Researcher: What surface does this minibinder cover on its target, a bacterial YokE-like PH domain-containing protein?

Target: MENFDKYAEYTQSENWGEICKLNGVELDSFGTKKELRVLSEYLEDDEVVFALTSGIMEQSETSNALDFGSNTWLVVLTSDRFLFLDHAMLTRSVDTQSIRHEHVQSVSASQGFMFGKIMIDLGSRMLVIDNAHKSTVKVIANLANKWLKELSDKKSQATQPVSAISQTPLFDKLERLEKLYSLGALTKEEFQYAKQRLLTSEDFEVEKAKFLSSLP

Starting binder: NNNLTPEEREGRRARRLMVLFLEALLDELSQERDAKLARSSSPKRRLAILAKYRRIMSYTRMKIAEYEALN

This is the structural model for those sequences.
Amino acid sequence: MENFDKYAEYTQSENWGEICKLNGVELDSFGTKKELRVLSEYLEDDEVVFALTSGIMEQSETSNALDFGSNTWLVVLTSDRFLFLDHAMLTRSVDTQSIRHEHVQSVSASQGFMFGKIMIDLGSRMLVIDNAHKSTVKVIANLANKWLKELSDKKSQATQPVSAISQTPLFDKLERLEKLYSLGALTKEEFQYAKQRLLTSEDFEVEKAKFLSSLP
Amino acid sequence: NNNLTPEEREGRRARRLMVLFLEALLDELSQERDAKLARSSSPKRRLAILAKYRRIMSYTRMKIAEYEALN
């Protein structure tokens, strides 16, 4: 994601208006100012906000707009998910909806004369955000699809068979060290020293971080 | 074993290297836990440290056992 560090900086400082300026739009806080004040409480520590808008939530399975027509939701695109916050959360009765990116197949937008729609394809159903500010809907769809592609590309690079793991810098060095020891080129003391040096190396820290992030 | 296919032999090597890594990780985790405990006097904080590292290290030992069972 271009400007990722800027999005992260503005997220941590709660500068939602600067995020929208970075996207080339203005922050639409109509009906969602209370949600914006508490947004950071619902973000994870490393979570980065890419875009914000407001809209009326509906699902394609139900077309009864009268059930949800009066509520305006804060709609947030983050590094991890789509996050939706409703006014009632200020009373400790939290109406939230969160859709993690691994469950999103695609995002599209349509612009009307005054307002736009954001459509999130979940495969088995579609989530529609209606009455969004028309200037924001295409921006959010573009950012979401770009980020989904980046996540898919990173997953393909990071998710590999166990045999492919032996190609990492750490495991290549461990394999070389083991071969030297098995050939008798190293004493036991030399082997243990070199192994300990690898355990304090940057390559080890990279693999440690990968393993710890995969914990259930 | 000379009867292993190239894929089976590479898989065994990769699992053995993973076990070496995970055994080293256990040693580091134990040292980190002990260092944090040495700096902590609060009973609640000490229990939280112990619970965190017990969970991580138990998972790590389970993965070692899984990889060793496949070899």

Modeller: Its two helices lie over a largely hydrophobic patch that includes target Phe171, Phe204 and Phe211, bordered by Glu175 and Lys208. All structures and binding effects here are predictions, with no binder made or measured.

Researcher: What happens with R13Y and L25K, both in the binder's first helix?

Modeller: The variant scores far below the start, which remains the parent sequence. Binder Arg13 originally forms a salt bridge with target Glu175, while Leu25 rests against target Phe204, Lys208 and Phe211. Losing the bridge and burying a charge could both hurt, but the variant cannot be placed reliably.

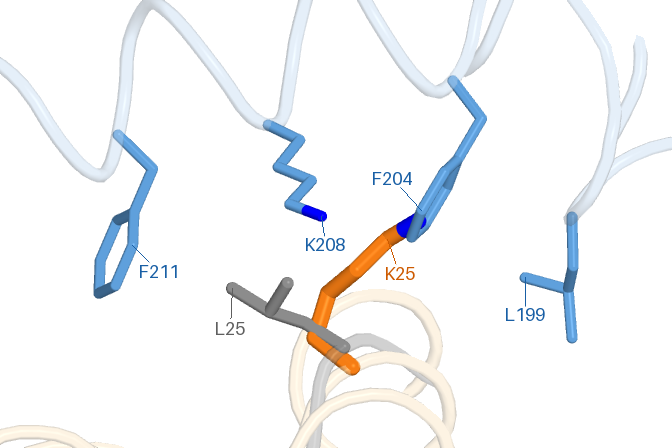
L25K overlaid on the parent's pose near target Phe204, Lys208 and Phe211, with the old side chain gray, the new one orange and target residues blue. Throughout, dashed lines are the polar contacts of just the one model drawn; the text counts only contacts that most of the models share.

Researcher: And M18R, in the same helix?

Modeller: It outperforms the start in silico and becomes the parent sequence. Methionine touches target Ile165 and Phe171, whereas arginine keeps only Phe171. The binder shifts and its Arg13 gains a salt bridge to target Glu178, so the benefit may be indirect.

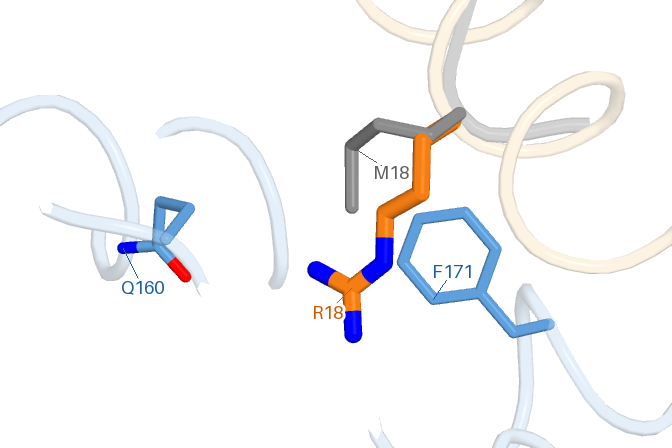
M18R in the new pose, with target Gln160 and Phe171.

Researcher: What about A14I with L22M?

Modeller: That pair is expected to reduce affinity sharply and is dropped. Binder Ala14 grazes target Val162, but isoleucine finds no stable partner. Methionine keeps leucine's contact with target Phe211. The pose moves, breaking the bridge to target Glu178 and separating binder Phe21 from target Leu170, which may explain the loss.

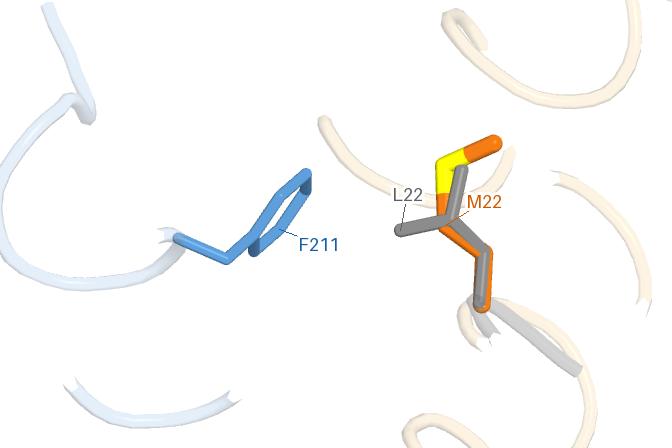
L22M in the new pose, beside target Phe211.

Researcher: How does L22S fare alongside K63R in the second helix?

Modeller: It underperforms in silico, so the parent sequence stays. Both original side chains lean on target Phe211. Serine loses that contact and arginine only brushes it, suggesting that this ring needs covering.

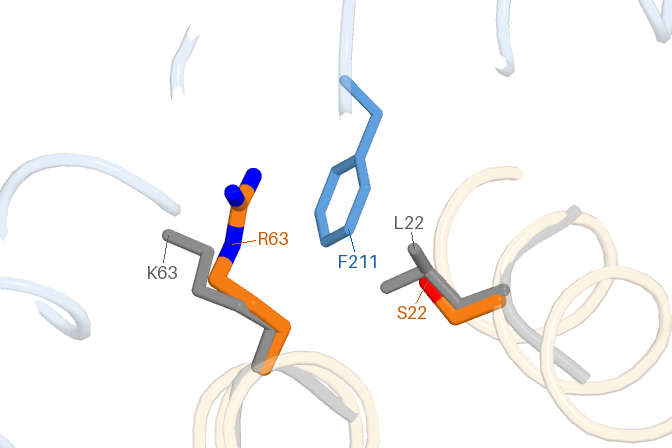
K63R and L22S in the new pose, around target Phe211.

Researcher: What do A24Y and L70A do?

Modeller: They give a better predicted binder, and both carry forward. Binder Ala24 meets target Leu199 and Phe204. The larger tyrosine also reaches target Leu174, Lys195 and Glu178, hydrogen bonding to the last, and binder Leu20 settles against Leu174 and Glu178. Position 70 has no lasting contact before or after, so tyrosine looks the likelier contributor, though its effect is not isolated.

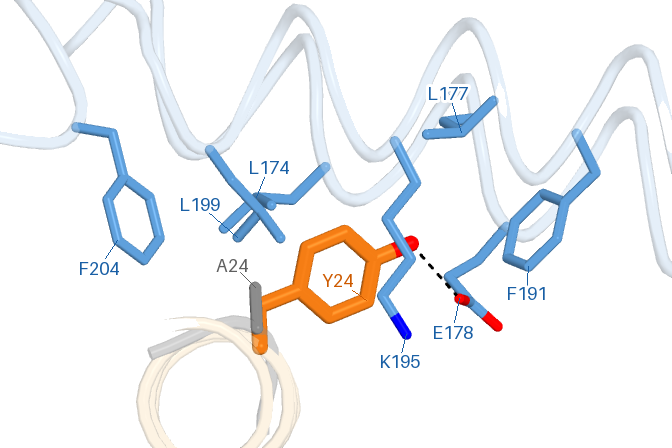
A24Y in the new pose, with target Leu174, Glu178, Lys195, Leu199 and Phe204.

Researcher: And F21V, in the middle of the first helix?

Modeller: It is predicted to be strongly deleterious and is not kept. Phenylalanine sits among target Leu170, Phe171, Leu174, Phe204 and Glu207. Valine loses Leu174 and Glu207, and binder Leu20 loses its packing as the pose shifts. The smaller side chain probably underfills this hydrophobic site.

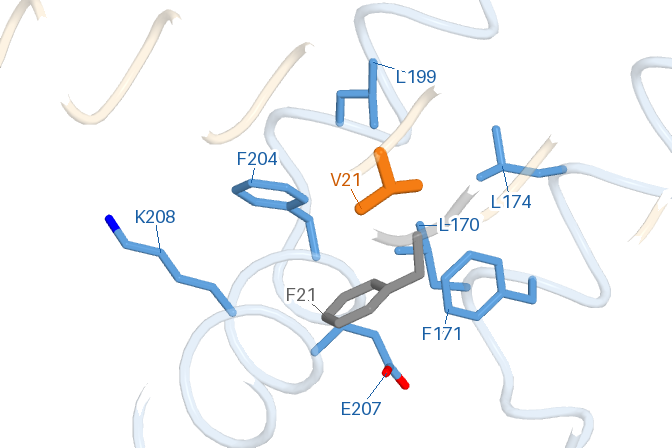
F21V among target Leu170, Phe171, Leu174, Phe204 and Glu207.

Researcher: What about its neighbour, with L20I?

Modeller: This scores far below the parent sequence, so leucine stays. Leucine lies against target Leu174 and Glu178, while isoleucine only skims Glu178, Lys195 and Leu199. Binder Phe21 and Tyr24 also lose Leu174. The two isomers are equal in size, so branching close to the backbone may be the problem.

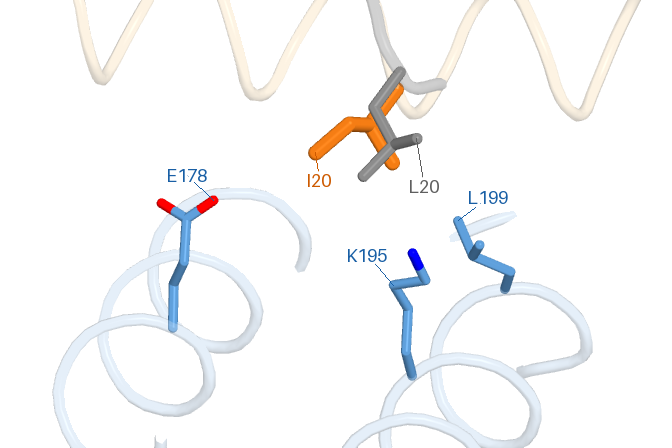
L20I in the new pose, near target Glu178, Lys195 and Leu199.

Researcher: How do E10L and F21E fare together?

Modeller: They make a much poorer predicted binder and are discarded. Binder Glu10 has only a glancing contact with target Ser166, whereas Phe21 fills the hydrophobic site around target Phe171 and Phe204. Burying a carboxylate there is plausibly the larger cost, but no dependable pose emerges to show it.

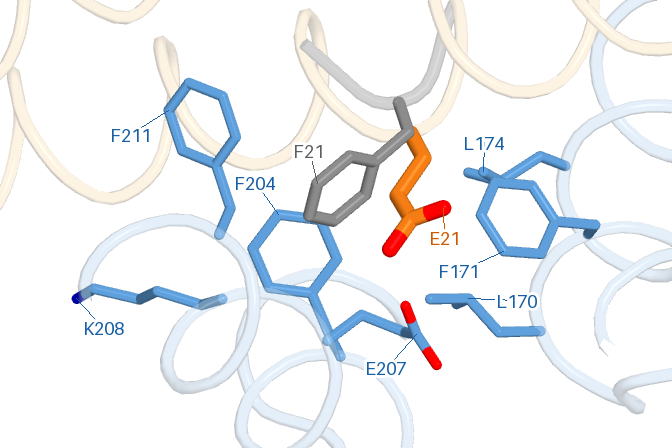
F21E overlaid on the parent's pose, among target Leu170, Phe171, Leu174 and Phe204.

Researcher: What comes of K63T and E66A, in the second helix?

Modeller: Together they are expected to enhance affinity, and both join the parent sequence. Threonine keeps lysine's contact with target Phe211 and adds Lys154, which alanine also touches where glutamate had no steady partner. The binder shifts, losing salt bridges to target Glu41 and Asp45 but bringing its Leu47 and Leu50 against target Gln12. Shorter side chains may let this helix sit closer, though neither can be credited alone.

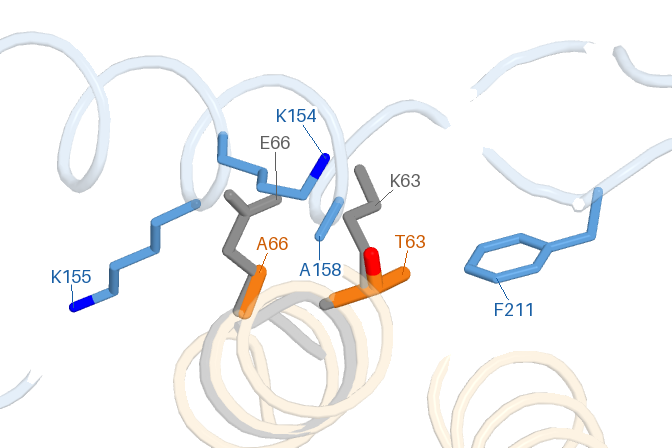
K63T and E66A in the new pose, with target Lys154, Lys155, Ala158 and Phe211.

Researcher: And E32D, in the first helix?

Modeller: It is predicted to be neutral, and the parent sequence is unchanged. Both acids form a salt bridge with target Lys208, whose flexibility probably accommodates either length.

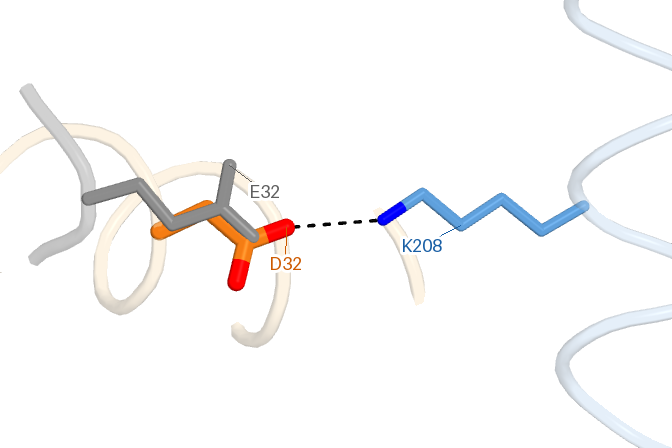
E32D beside target Lys208.

Researcher: What does S58A do in the second helix?

Modeller: It scores about level and is not adopted. Serine touches target Phe4 and hydrogen bonds to the backbone of target Asp46. Alanine keeps Phe4 and trades the bond for contact with target Val48, apparently an even exchange.

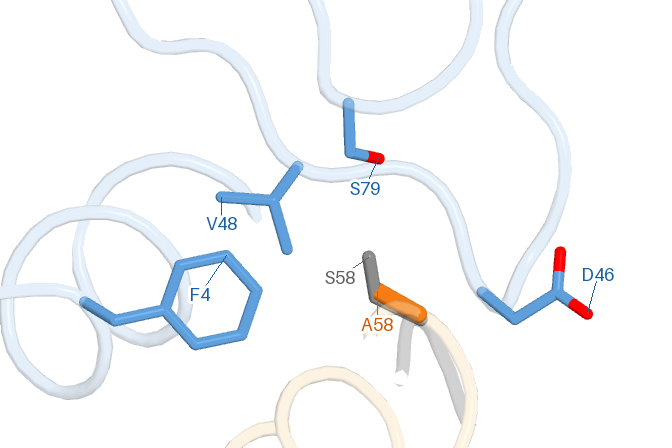
S58A with target Phe4, Asp46, Val48 and Ser79.

Researcher: What about R54H with A70E?

Modeller: The pair badly underperforms in silico and is set aside. Binder Arg54 lies against target Thr11, Asp45, Asp46 and Val48, hydrogen bonding to Gln12 and the backbone of Glu44 and Glu47. Histidine holds none of these, probably lacking the reach. Binder Ala70 now touches target Ala158 and Thr159, and glutamate merely grazes Thr159, so both substitutions may contribute.

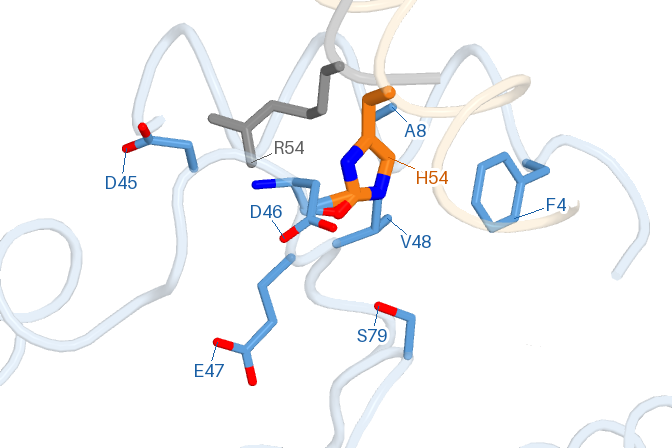
R54H near target Asp45, Asp46, Glu47 and Val48.

Researcher: And R54E with Y59Q?

Modeller: A large drop in affinity is predicted, so neither is kept. Glutamate loses arginine's whole network, and the target's acidic loop may repel it. Binder Tyr59 touches target Phe4, Leu215 and Pro216, of which glutamine loses Phe4. Binder Leu47 and Leu50 also leave target Gln12.

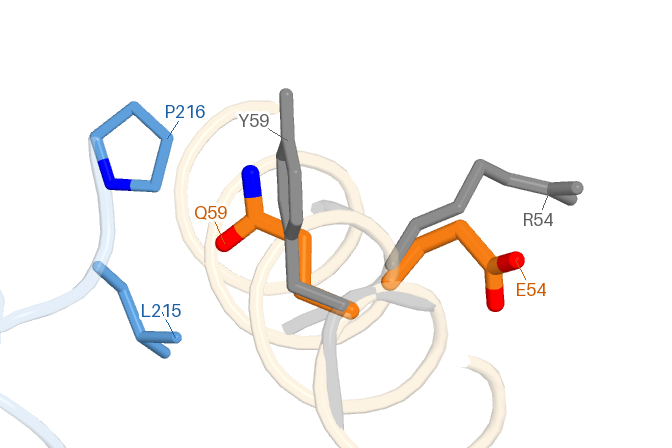
R54E and Y59Q in the new pose, with target Leu215 and Pro216.

Researcher: How do Y24Q and M57R compare with the parent sequence?

Modeller: They perform about the same in silico and are not carried forward. In the current pose, binder Tyr24 rests only on target Leu199 and Phe204, and glutamine keeps both. Arginine turns methionine's faint contact with target Asp46 into a salt bridge, while binder Leu25 loses target Phe204. The effects may be small or may cancel.

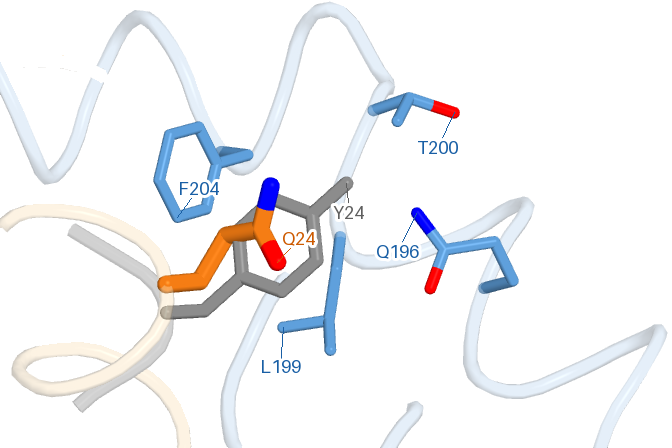
Y24Q with target Gln196, Leu199, Thr200 and Phe204.

Researcher: What happens with L17R and Y59V, one in each helix?

Modeller: The variant scores far below the parent sequence, which stays. Arginine keeps leucine's contacts with target Phe171 and Glu175 and adds salt bridges to Asp172 and Glu175. Valine retains target Leu215 but loses Phe4 and Pro216, and binder Leu47 and Leu50 come away from target Gln12. Lost packing may outweigh the new bridges, although arginine could carry its own cost.

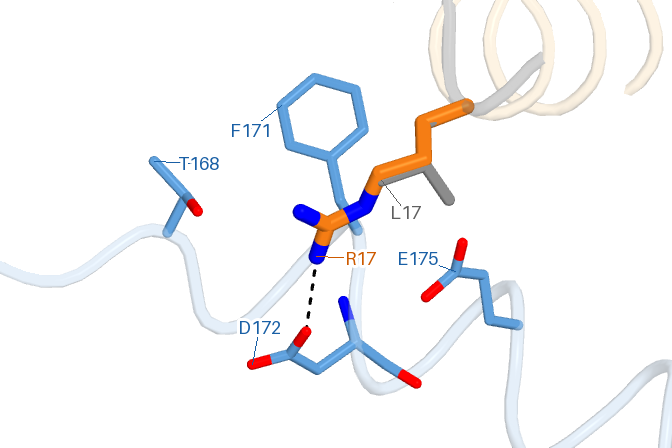
L17R in the new pose, with target Thr168, Phe171, Asp172 and Glu175.

Researcher: And S58A combined with M62Q?

Modeller: That is a poorer predicted binder and is not retained. Alanine again keeps target Phe4 without serine's hydrogen bond. Binder Met62 touches target Trp147, Leu151 and Lys154, and glutamine loses Lys154. Since S58A alone is neutral, M62Q is the likely cause, perhaps because a polar amide suits this greasy patch less well.

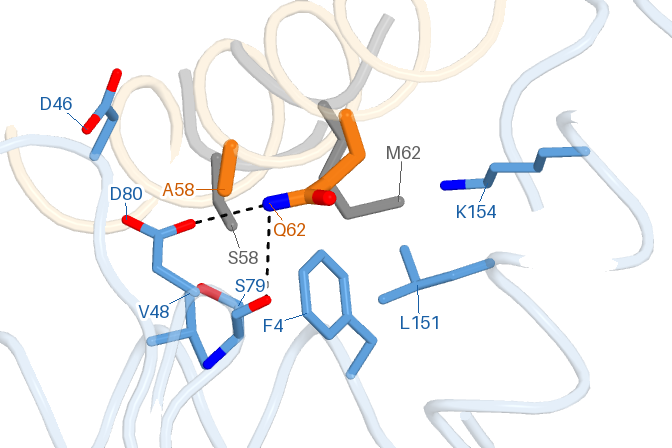
M62Q and S58A with target Phe4, Asp46, Val48, Leu151 and Lys154.

Researcher: Which sequence is best overall?

Modeller: The one carrying M18R, A24Y, K63T, E66A and L70A. It far outperforms the start in silico, with a confidently predicted interface.

Final binder: NNNLTPEEREGRRARRLRVLFLEYLLDELSQERDAKLARSSSPKRRLAILAKYRRIMSYTRMTIAAYEAAN

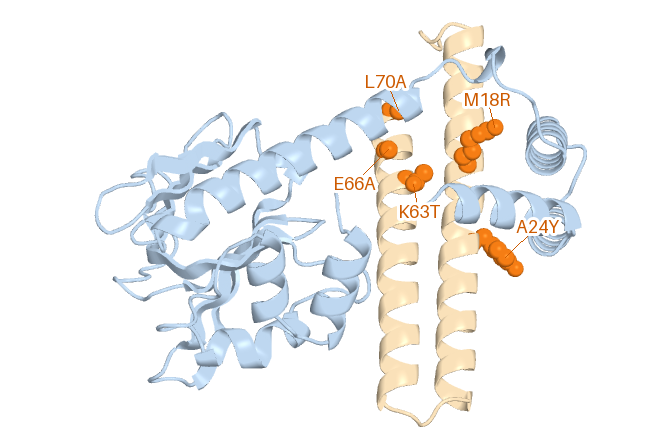
The final complex, with the target pale blue, the binder pale orange and side chains that differ from the start as orange spheres.

Researcher: What does this target want from a binder?

Modeller: On the binder's first helix, the predictions favor a hydrophobic face, most clearly Phe21 between target Phe171 and Phe204, and Leu20 against target Leu174. Leucines at binder positions 17, 22 and 25 complete it, though their evidence comes from paired substitutions. Position 24 appears to accept tyrosine or glutamine, and position 32 either acid.

On the second helix, again judging from pairs, they favor binder Arg54 at the target's acidic loop, aromatic Tyr59, hydrophobic Met62 and small residues at 63, 66 and 70. Serine and alanine both serve at 58.

They disfavor shrinking position 21, isoleucine at 20, charges at 21 or 25, and histidine or glutamate at 54. Added salt bridges do not reliably make up for lost packing.